# A nanobody against SpoVG

The target is the bacterial septation protein SpoVG.

Target sequence: MSEELSLKVVRLHRFDGESKTKAFVDISLGDFIIKGLRVLEGKKGLFLGMPQEKAKDGKWYNAFYPITKEARQSLSDLVLAAYQE

Starting nanobody, numbered sequentially along the chain: EVQLVESGGGLVQAGDSLRLSCTASGRTFNLFSMAWFRQAPGKEREFVSVINILDGWTDYADSVRGRFSISADSAKNTVYLQMNSLKPEDTAVYYCAVGNWNYDDEVDDPSEYQHWGQGTQVTVSS

Computed backbone of the complex, before any changes:
Amino acid sequence: MSEELSLKVVRLHRFDGESKTKAFVDISLGDFIIKGLRVLEGKKGLFLGMPQEKAKDGKWYNAFYPITKEARQSLSDLVLAAYQE
Amino acid sequence: EVQLVESGGGLVQAGDSLRLSCTASGRTFNLFSMAWFRQAPGKEREFVSVINILDGWTDYADSVRGRFSISADSAKNTVYLQMNSLKPEDTAVYYCAVGNWNYDDEVDDPSEYQHWGQGTQVTVSS
Repeated sequence: MSEELSLKVVRLHRFDGESKTKAFVDISLGDFIIKGLRVLEGKKGLFLGMPQEKAKDGKWYNAFYPITKEARQSLSDLVLAAYQE
Repeated sequence: EVQLVESGGGLVQAGDSLRLSCTASGRTFNLFSMAWFRQAPGKEREFVSVINILDGWTDYADSVRGRFSISADSAKNTVYLQMNSLKPEDTAVYYCAVGNWNYDDEVDDPSEYQHWGQGTQVTVSS
């Protein structure tokens, strides 16, 4: 049985200016929506930030994340391609 | 509460090797990056190495690449730093840290790591 799920960008909201955050992105994973991905600008160019929740200790923890490098790369490529048109 | 305990530090001669260990206990909930940072007197804490315990991905600061090797034993919640060909400039307190799974640009940012150990001193004499 195939384990591949369809990934699509479903909303992309760009920010103007010099903020490190360049966009908020929502994706679909099959029949599910994942909100709150971010396109960020780092020293080596654009990269994808995962959705995070602030815990009671004041620190931010990833709420959704790939568990392999291949999955990370696929998701990043999808979102960054959409951001760059 | 997450606790990190480092061990394996000491005084060695230039060219020697040391192996540091860091064992995590408590709830490491969602924290899959385990990293080593170091801080020399009068300097800022700097990134040394990271491993993602889910897929085994690793990265190193340029100053240690080729000399240091990070590994993990996930059954023991332990990360190791094998330090070879030590130089006097490697002298520092070495800290273990755990944090979110991150991309390359964020692995060297201490603010991305939620819990830290007390540190272990490594001193390399010439």

All structures and binding effects here are computed, not measured.

## The target's strands and Tyr65

Q: In the binder, CDR1's Phe32 rests on target Tyr65, and CDR2's Ile53 has no steady contact. CDR3's Asn100 and Gln114 hydrogen-bond to the backbone along target Lys59–Asn62. How does F32Y+I53T+N100M+Q114N compare with the start?

A: It probably underperforms, so the start remains the working design. No reliable pose emerges. Methionine lacks asparagine's hydrogen-bonding amide, one possible cause.

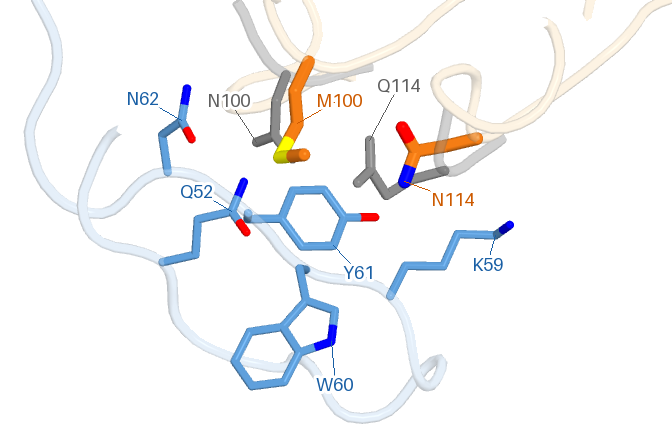
N100M and Q114N near target Lys59–Asn62, with old side chains gray, new ones orange and target residues blue. The close-ups each come from a single predicted structure, whose polar contacts are dashed; the text follows the consensus of the predictions, so the two can differ.

Q: Binder Asn30 (CDR1) touches target Asn62 and Tyr65, and Tyr103 (CDR3) lies against target Arg72. Does N30L+Y103E bind more tightly?

A: No, about as tightly in the prediction, and it is not kept. Leu30 moves to target Tyr61 and Glu103 to target Phe47, perhaps offsetting the lost contacts.

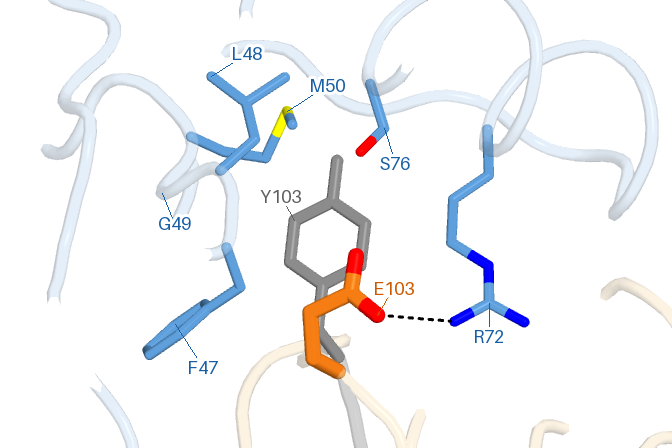
Y103E near target Phe47 and Arg72.

Q: Binder Asp55 (CDR2) grazes target Ile67–Lys69, while Asp105 (CDR3) bonds to target Lys44's backbone and touches Phe47. With Asn30 and Tyr103 also changing, will N30Y+D55E+Y103F+D105A bind less tightly?

A: Yes, less tightly by prediction. The binder cannot be placed reliably. Alanine cannot supply Asp105's side-chain hydrogen bond, which may contribute.

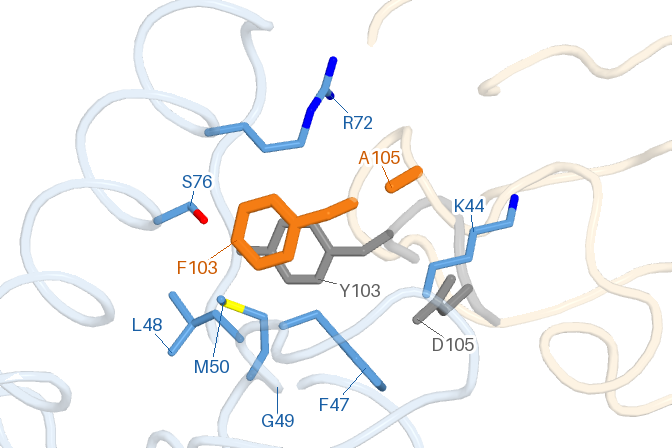
Y103F and D105A near target Lys44, Phe47 and Arg72.

Q: Binder Leu31, Phe32, Leu54 and Glu106, spread across the three CDRs, touch target Tyr61, Tyr65, Ile67 and Phe47 respectively. Is L31Q+F32L+L54F+E106N neutral?

A: Yes, it is predicted to be about neutral, and the working design stays. Gln31 loses its contact, but the others keep their partners, suggesting some tolerance in this pose.

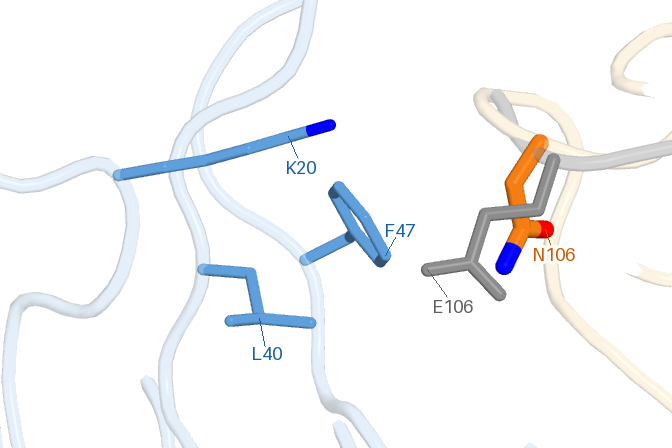
E106N near target Lys20 and Phe47.

Q: Binder Asp105 and Glu106 both lean on target Phe47. Is binding impaired by D105P+E106P?

A: Yes, predicted binding is impaired, with no dependable pose. Consecutive prolines may distort CDR3, and they remove two negative charges near target lysines.

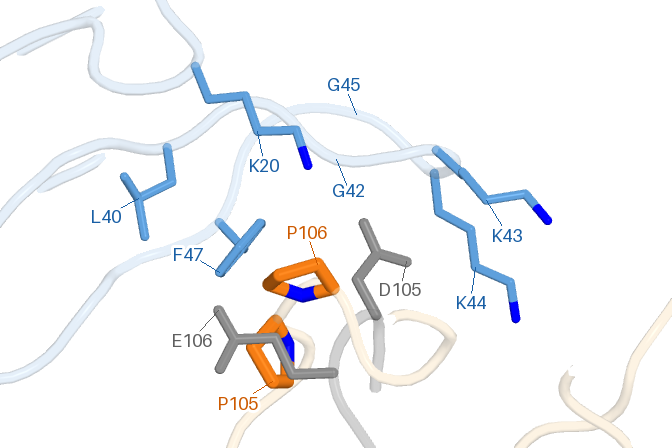
D105P and E106P near target Lys20, Lys44 and Phe47.

## CDR3 and its surroundings

Q: Binder Ile53 is idle, Trp101 packs against target Pro66 and Arg72, Tyr103 against Arg72, and Gln114 against Lys59–Tyr61. How does I53T+W101D+Y103H+Q114H compare?

A: It probably outperforms the start and becomes the working design. The pose shifts. Binder Asp101 and Asp55 form salt bridges with target Arg72, and binder Asp59 with target Lys44. Thr53 and His103 have no steady partners, while His114 stays on the strand. Charge pairing plausibly helps, though no swap is isolated.

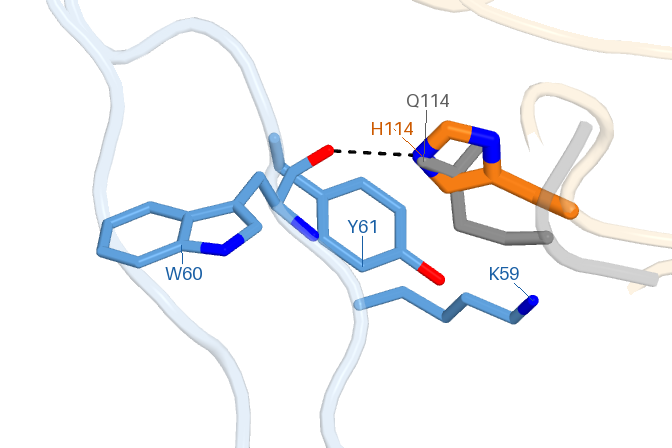
Q114H near target Lys59, Trp60 and Tyr61.

Q: Binder Asp104 has no steady contact, and His114 touches target Lys59–Tyr61. Does D104E+H114N bind more tightly?

A: Yes, the computed binding is tighter, and both swaps carry forward. Glu104 forms a salt bridge with target Lys44, probably through its longer reach, replacing binder Asp59's. Asn114 adds a backbone hydrogen bond to target Lys59, and binder Asn100 regains contacts with target Tyr61 and Asn62.

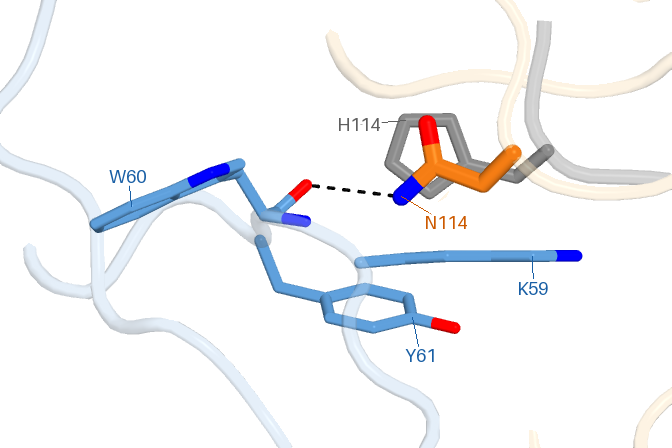
H114N near target Lys59, Trp60 and Tyr61.

Q: Binder Asp55 pairs with target Arg72, and Asn100 bonds to the backbone of target Trp60 and Asn62. Will D55T+N100S bind less tightly?

A: Yes, it is expected to bind far less tightly, and no clear pose appears. Threonine has no charge, and serine may be too short to bridge both backbone sites.

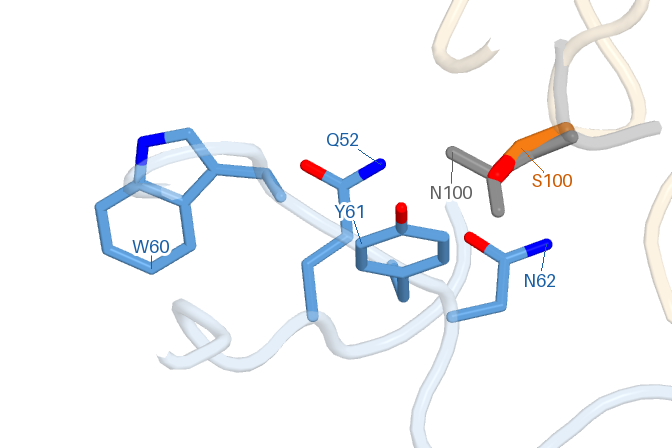
N100S near target Trp60, Tyr61 and Asn62.

Q: Binder Asp105 bonds to the backbone of target Lys43 and Lys44, and Asn114 lies along target Lys59–Tyr61. Is D105L+N114Q neutral?

A: No, it is predicted to be detrimental. Leu105 touches target Lys44 and Phe47 without hydrogen bonding, and Gln114 loses target Tyr61. That target loop probably prefers a polar partner.

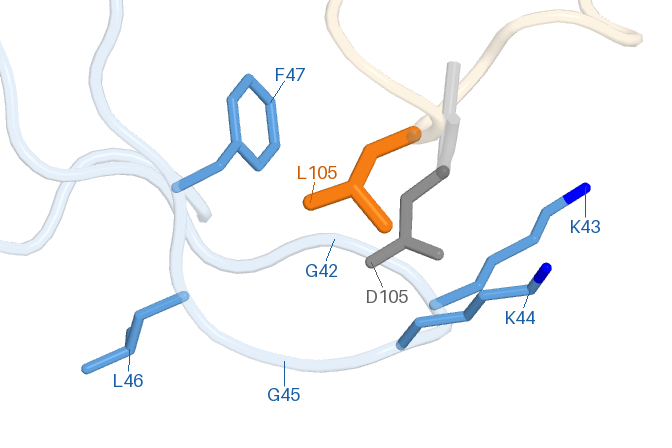
D105L near target Lys43, Lys44 and Phe47.

## The target from Tyr65 to Arg72

Q: Binder Asn30 and Phe32 both rest on target Tyr65. Is binding impaired by N30G+F32Y?

A: Not at all; predicted binding is greatly enhanced, making this the working design. Tyr32 hydrogen-bonds to target Pro66's backbone, presumably through its new hydroxyl, while Gly30 only brushes Tyr65. Binder Leu54 gains target Lys69 and Arg72. Glycine may let the loop settle, so the credit cannot be divided.

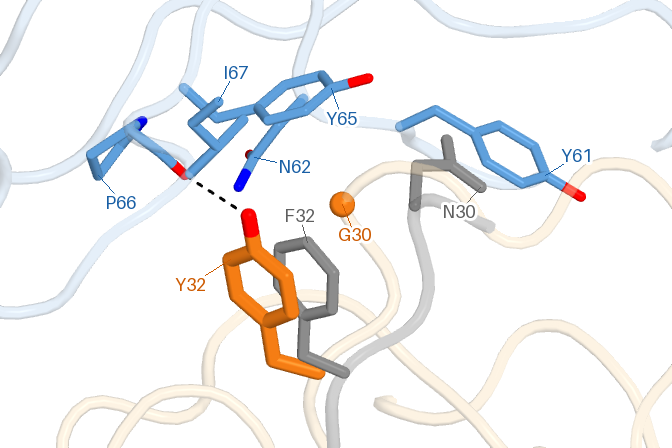
N30G and F32Y near target Tyr65 and Pro66.

Q: In the binder's CDR2, Asn52 grazes target Arg72, and Leu54 nestles against target Ile67, Thr68, Lys69 and Arg72. How does N52D+L54Y compare?

A: It probably falls far below the working design. Asp52 gains a salt bridge with Arg72, but Tyr54 keeps only Ile67, and binder Asn100 loses target Tyr61 and Asn62. The ring may fit poorly in this pose.

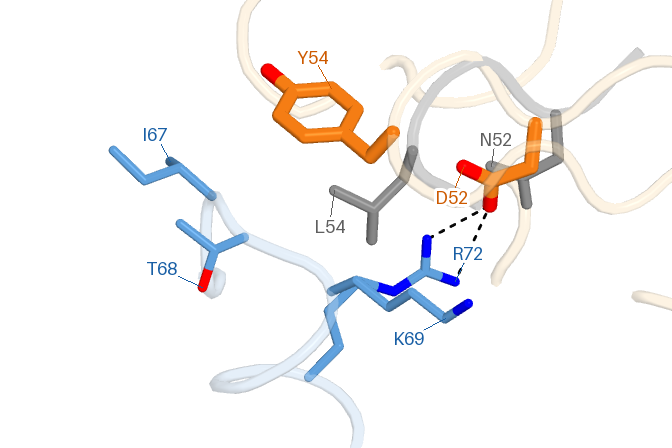
N52D and L54Y near target Ile67–Lys69 and Arg72.

Q: Binder Tyr32 bonds to the target backbone at Pro66, and Asn100 at Trp60 and Asn62. Does Y32L+N100Y bind more tightly?

A: No, far less tightly by prediction, with no trustworthy pose. Leucine lacks the hydroxyl, and tyrosine probably cannot reproduce asparagine's compact hydrogen bonding.

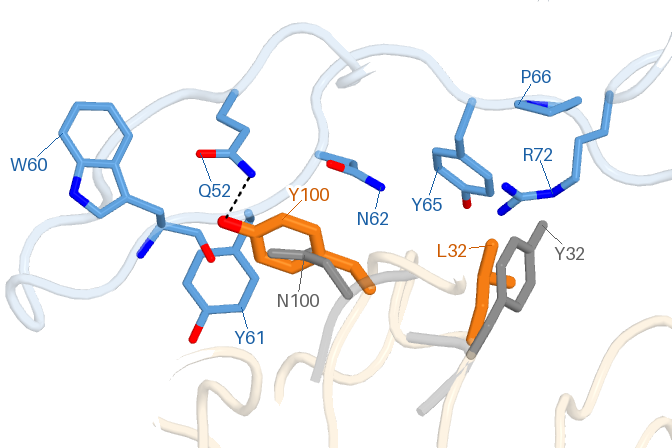
Y32L and N100Y near target Trp60, Asn62 and Pro66.

## Phe47, Arg72 and neighboring patches

Q: Binder His103 now touches target Phe47 and bonds to Leu48's backbone, while Asn114 lies along target Lys59–Tyr61. Will H103Y+N114Q bind less tightly?

A: Yes, far less tightly as modelled. Tyr103 reaches target Met50, Arg72 and Ser76, and Gln114 stays on the strand. However, binder Glu104's salt bridge switches from target Lys44 to Arg72, and binder Asp105 loses its bridge to target Lys20. The larger ring may rearrange CDR3.

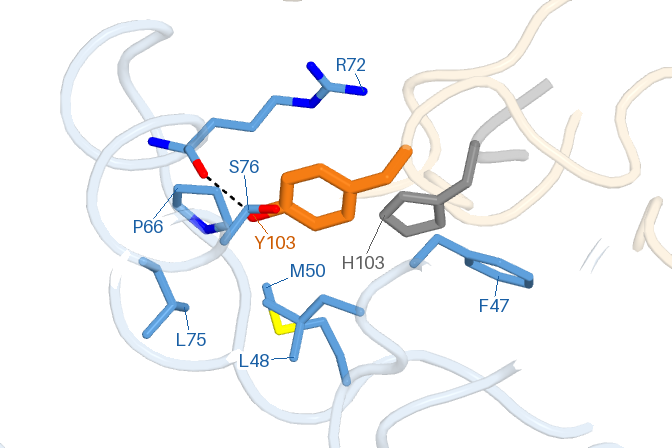
H103Y near target Phe47, Leu48 and Arg72.

Q: Binder Tyr32 bonds to target Pro66, and His103 to target Leu48. Is Y32F+H103Y neutral?

A: No, the predicted effect is detrimental. Phe32 returns to target Tyr65 without the hydrogen bond. Tyr103 again spreads out, and binder Glu104 again pairs with target Arg72, suggesting that the extra contacts come with an unfavorable rearrangement.

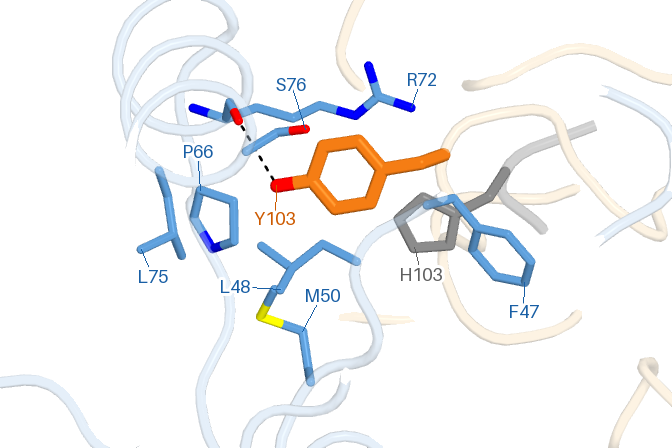
H103Y near target Phe47, Met50 and Arg72.

Q: Binder Asp55 and Glu104 form salt bridges with target Arg72 and Lys44 respectively. Is binding impaired by D55N+E104M?

A: Yes, computed binding is severely impaired. Asn55 merely grazes target Lys69, and Met104 has no steady partner. Both replacements are near the original size, so lost charge is the likely reason.

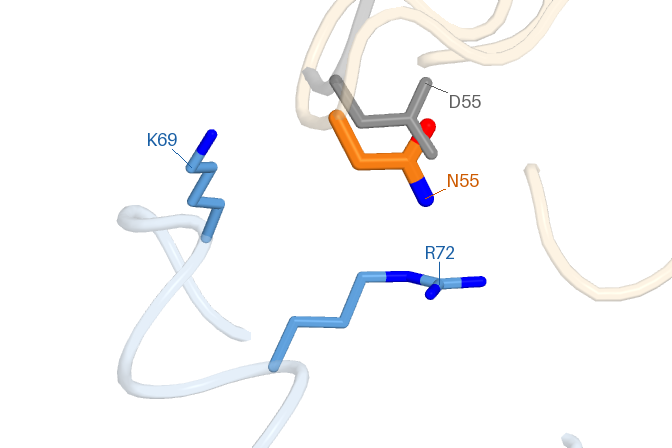
D55N near target Lys69 and Arg72.

Q: Binder Tyr32 and Asn100 bond to the target backbone, while Asp55 and Asp101 pair with target Arg72. How does Y32W+D55S+N100T+D101E compare?

A: It probably does far worse than the working design. No convincing pose forms. Several polar contacts are at stake together, so no single swap can be blamed.

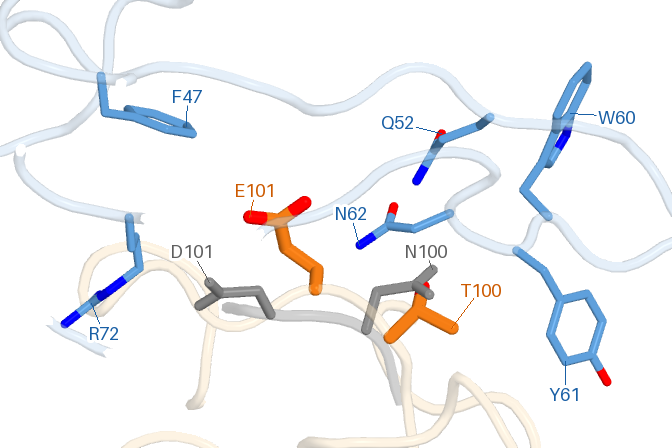
N100T and D101E near target Trp60, Asn62 and Arg72.

Q: Binder Leu54 sits against target Ile67–Lys69 and Arg72, and Asn114 bonds to target Trp60's backbone. Does L54Y+N114A bind more tightly?

A: No, predicted binding is far weaker and the pose uncertain. Tyrosine may again fit poorly, and alanine offers no side-chain hydrogen bond.

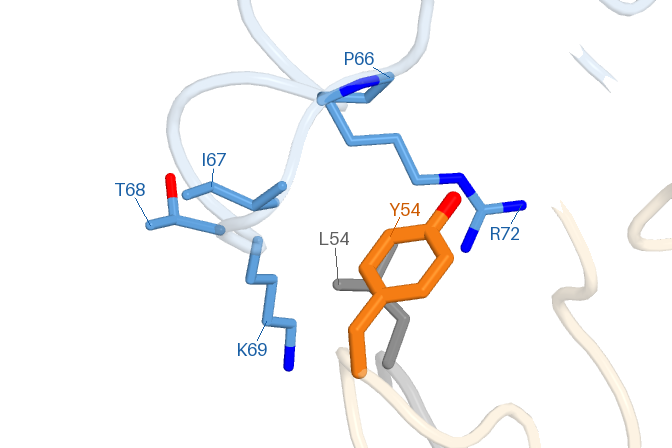
L54Y near target Ile67–Lys69 and Arg72.

Q: Binder Leu31 touches target Tyr61, and Trp57 (CDR2) has no steady target contact. Will L31I+W57D bind less tightly?

A: Yes, far less tightly in the prediction, without a reliable pose. The contacts do not explain so large a loss.

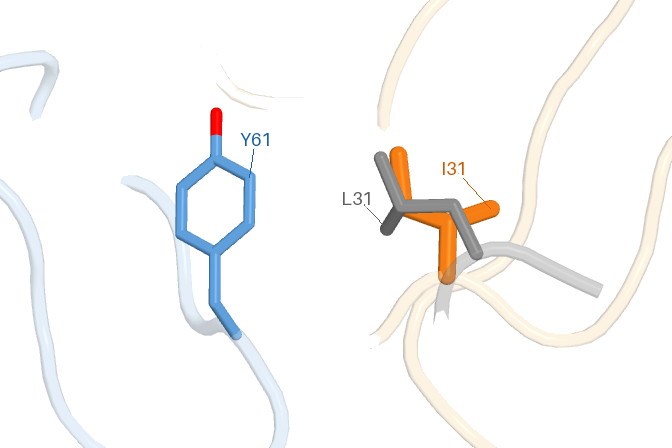
L31I near target Tyr61.

## The whole interface

The best design carries N30G+F32Y+I53T+W101D+Y103H+D104E+Q114N and is predicted to bind far better than the start.

Final sequence: EVQLVESGGGLVQAGDSLRLSCTASGRTFGLYSMAWFRQAPGKEREFVSVINTLDGWTDYADSVRGRFSISADSAKNTVYLQMNSLKPEDTAVYYCAVGNDNHEDEVDDPSEYNHWGQGTQVTVSS

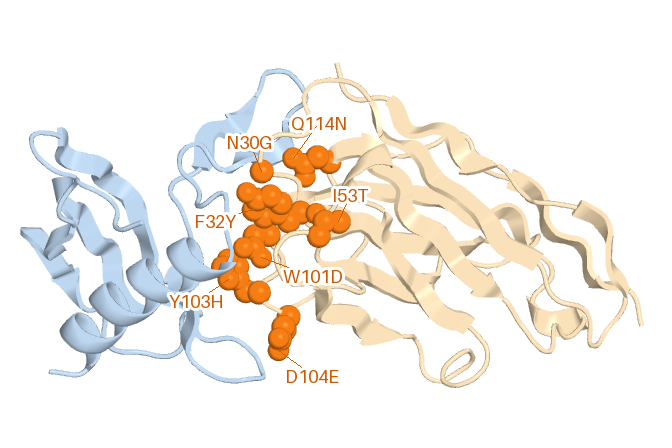
The final complex, with the target pale blue, the binder pale orange and side chains that differ from the start as orange spheres.

Every design changes several residues, so single-position preferences are inferences. The predictions favor acidic binder side chains facing the target's positive charges: Asp55 and Asp101 at Arg72, Glu104 at Lys44, and Asp105 and Glu106 at Lys20.

They also favor binder side chains that hydrogen-bond to the target's backbone: Asn100 at Trp60 and Asn62, Asn114 at Trp60, Tyr32 at Pro66, His103 at Leu48 and Asp105 at Lys43. Binder Leu31 and Leu54 supply nonpolar packing against target Tyr61 and the Ile67–Arg72 stretch respectively.

In the binder, the predictions argue against replacing Asn100, removing the charge at 55, 104 or 105, putting prolines at 105 and 106, or placing tyrosine at 54 or 103 in the final pose.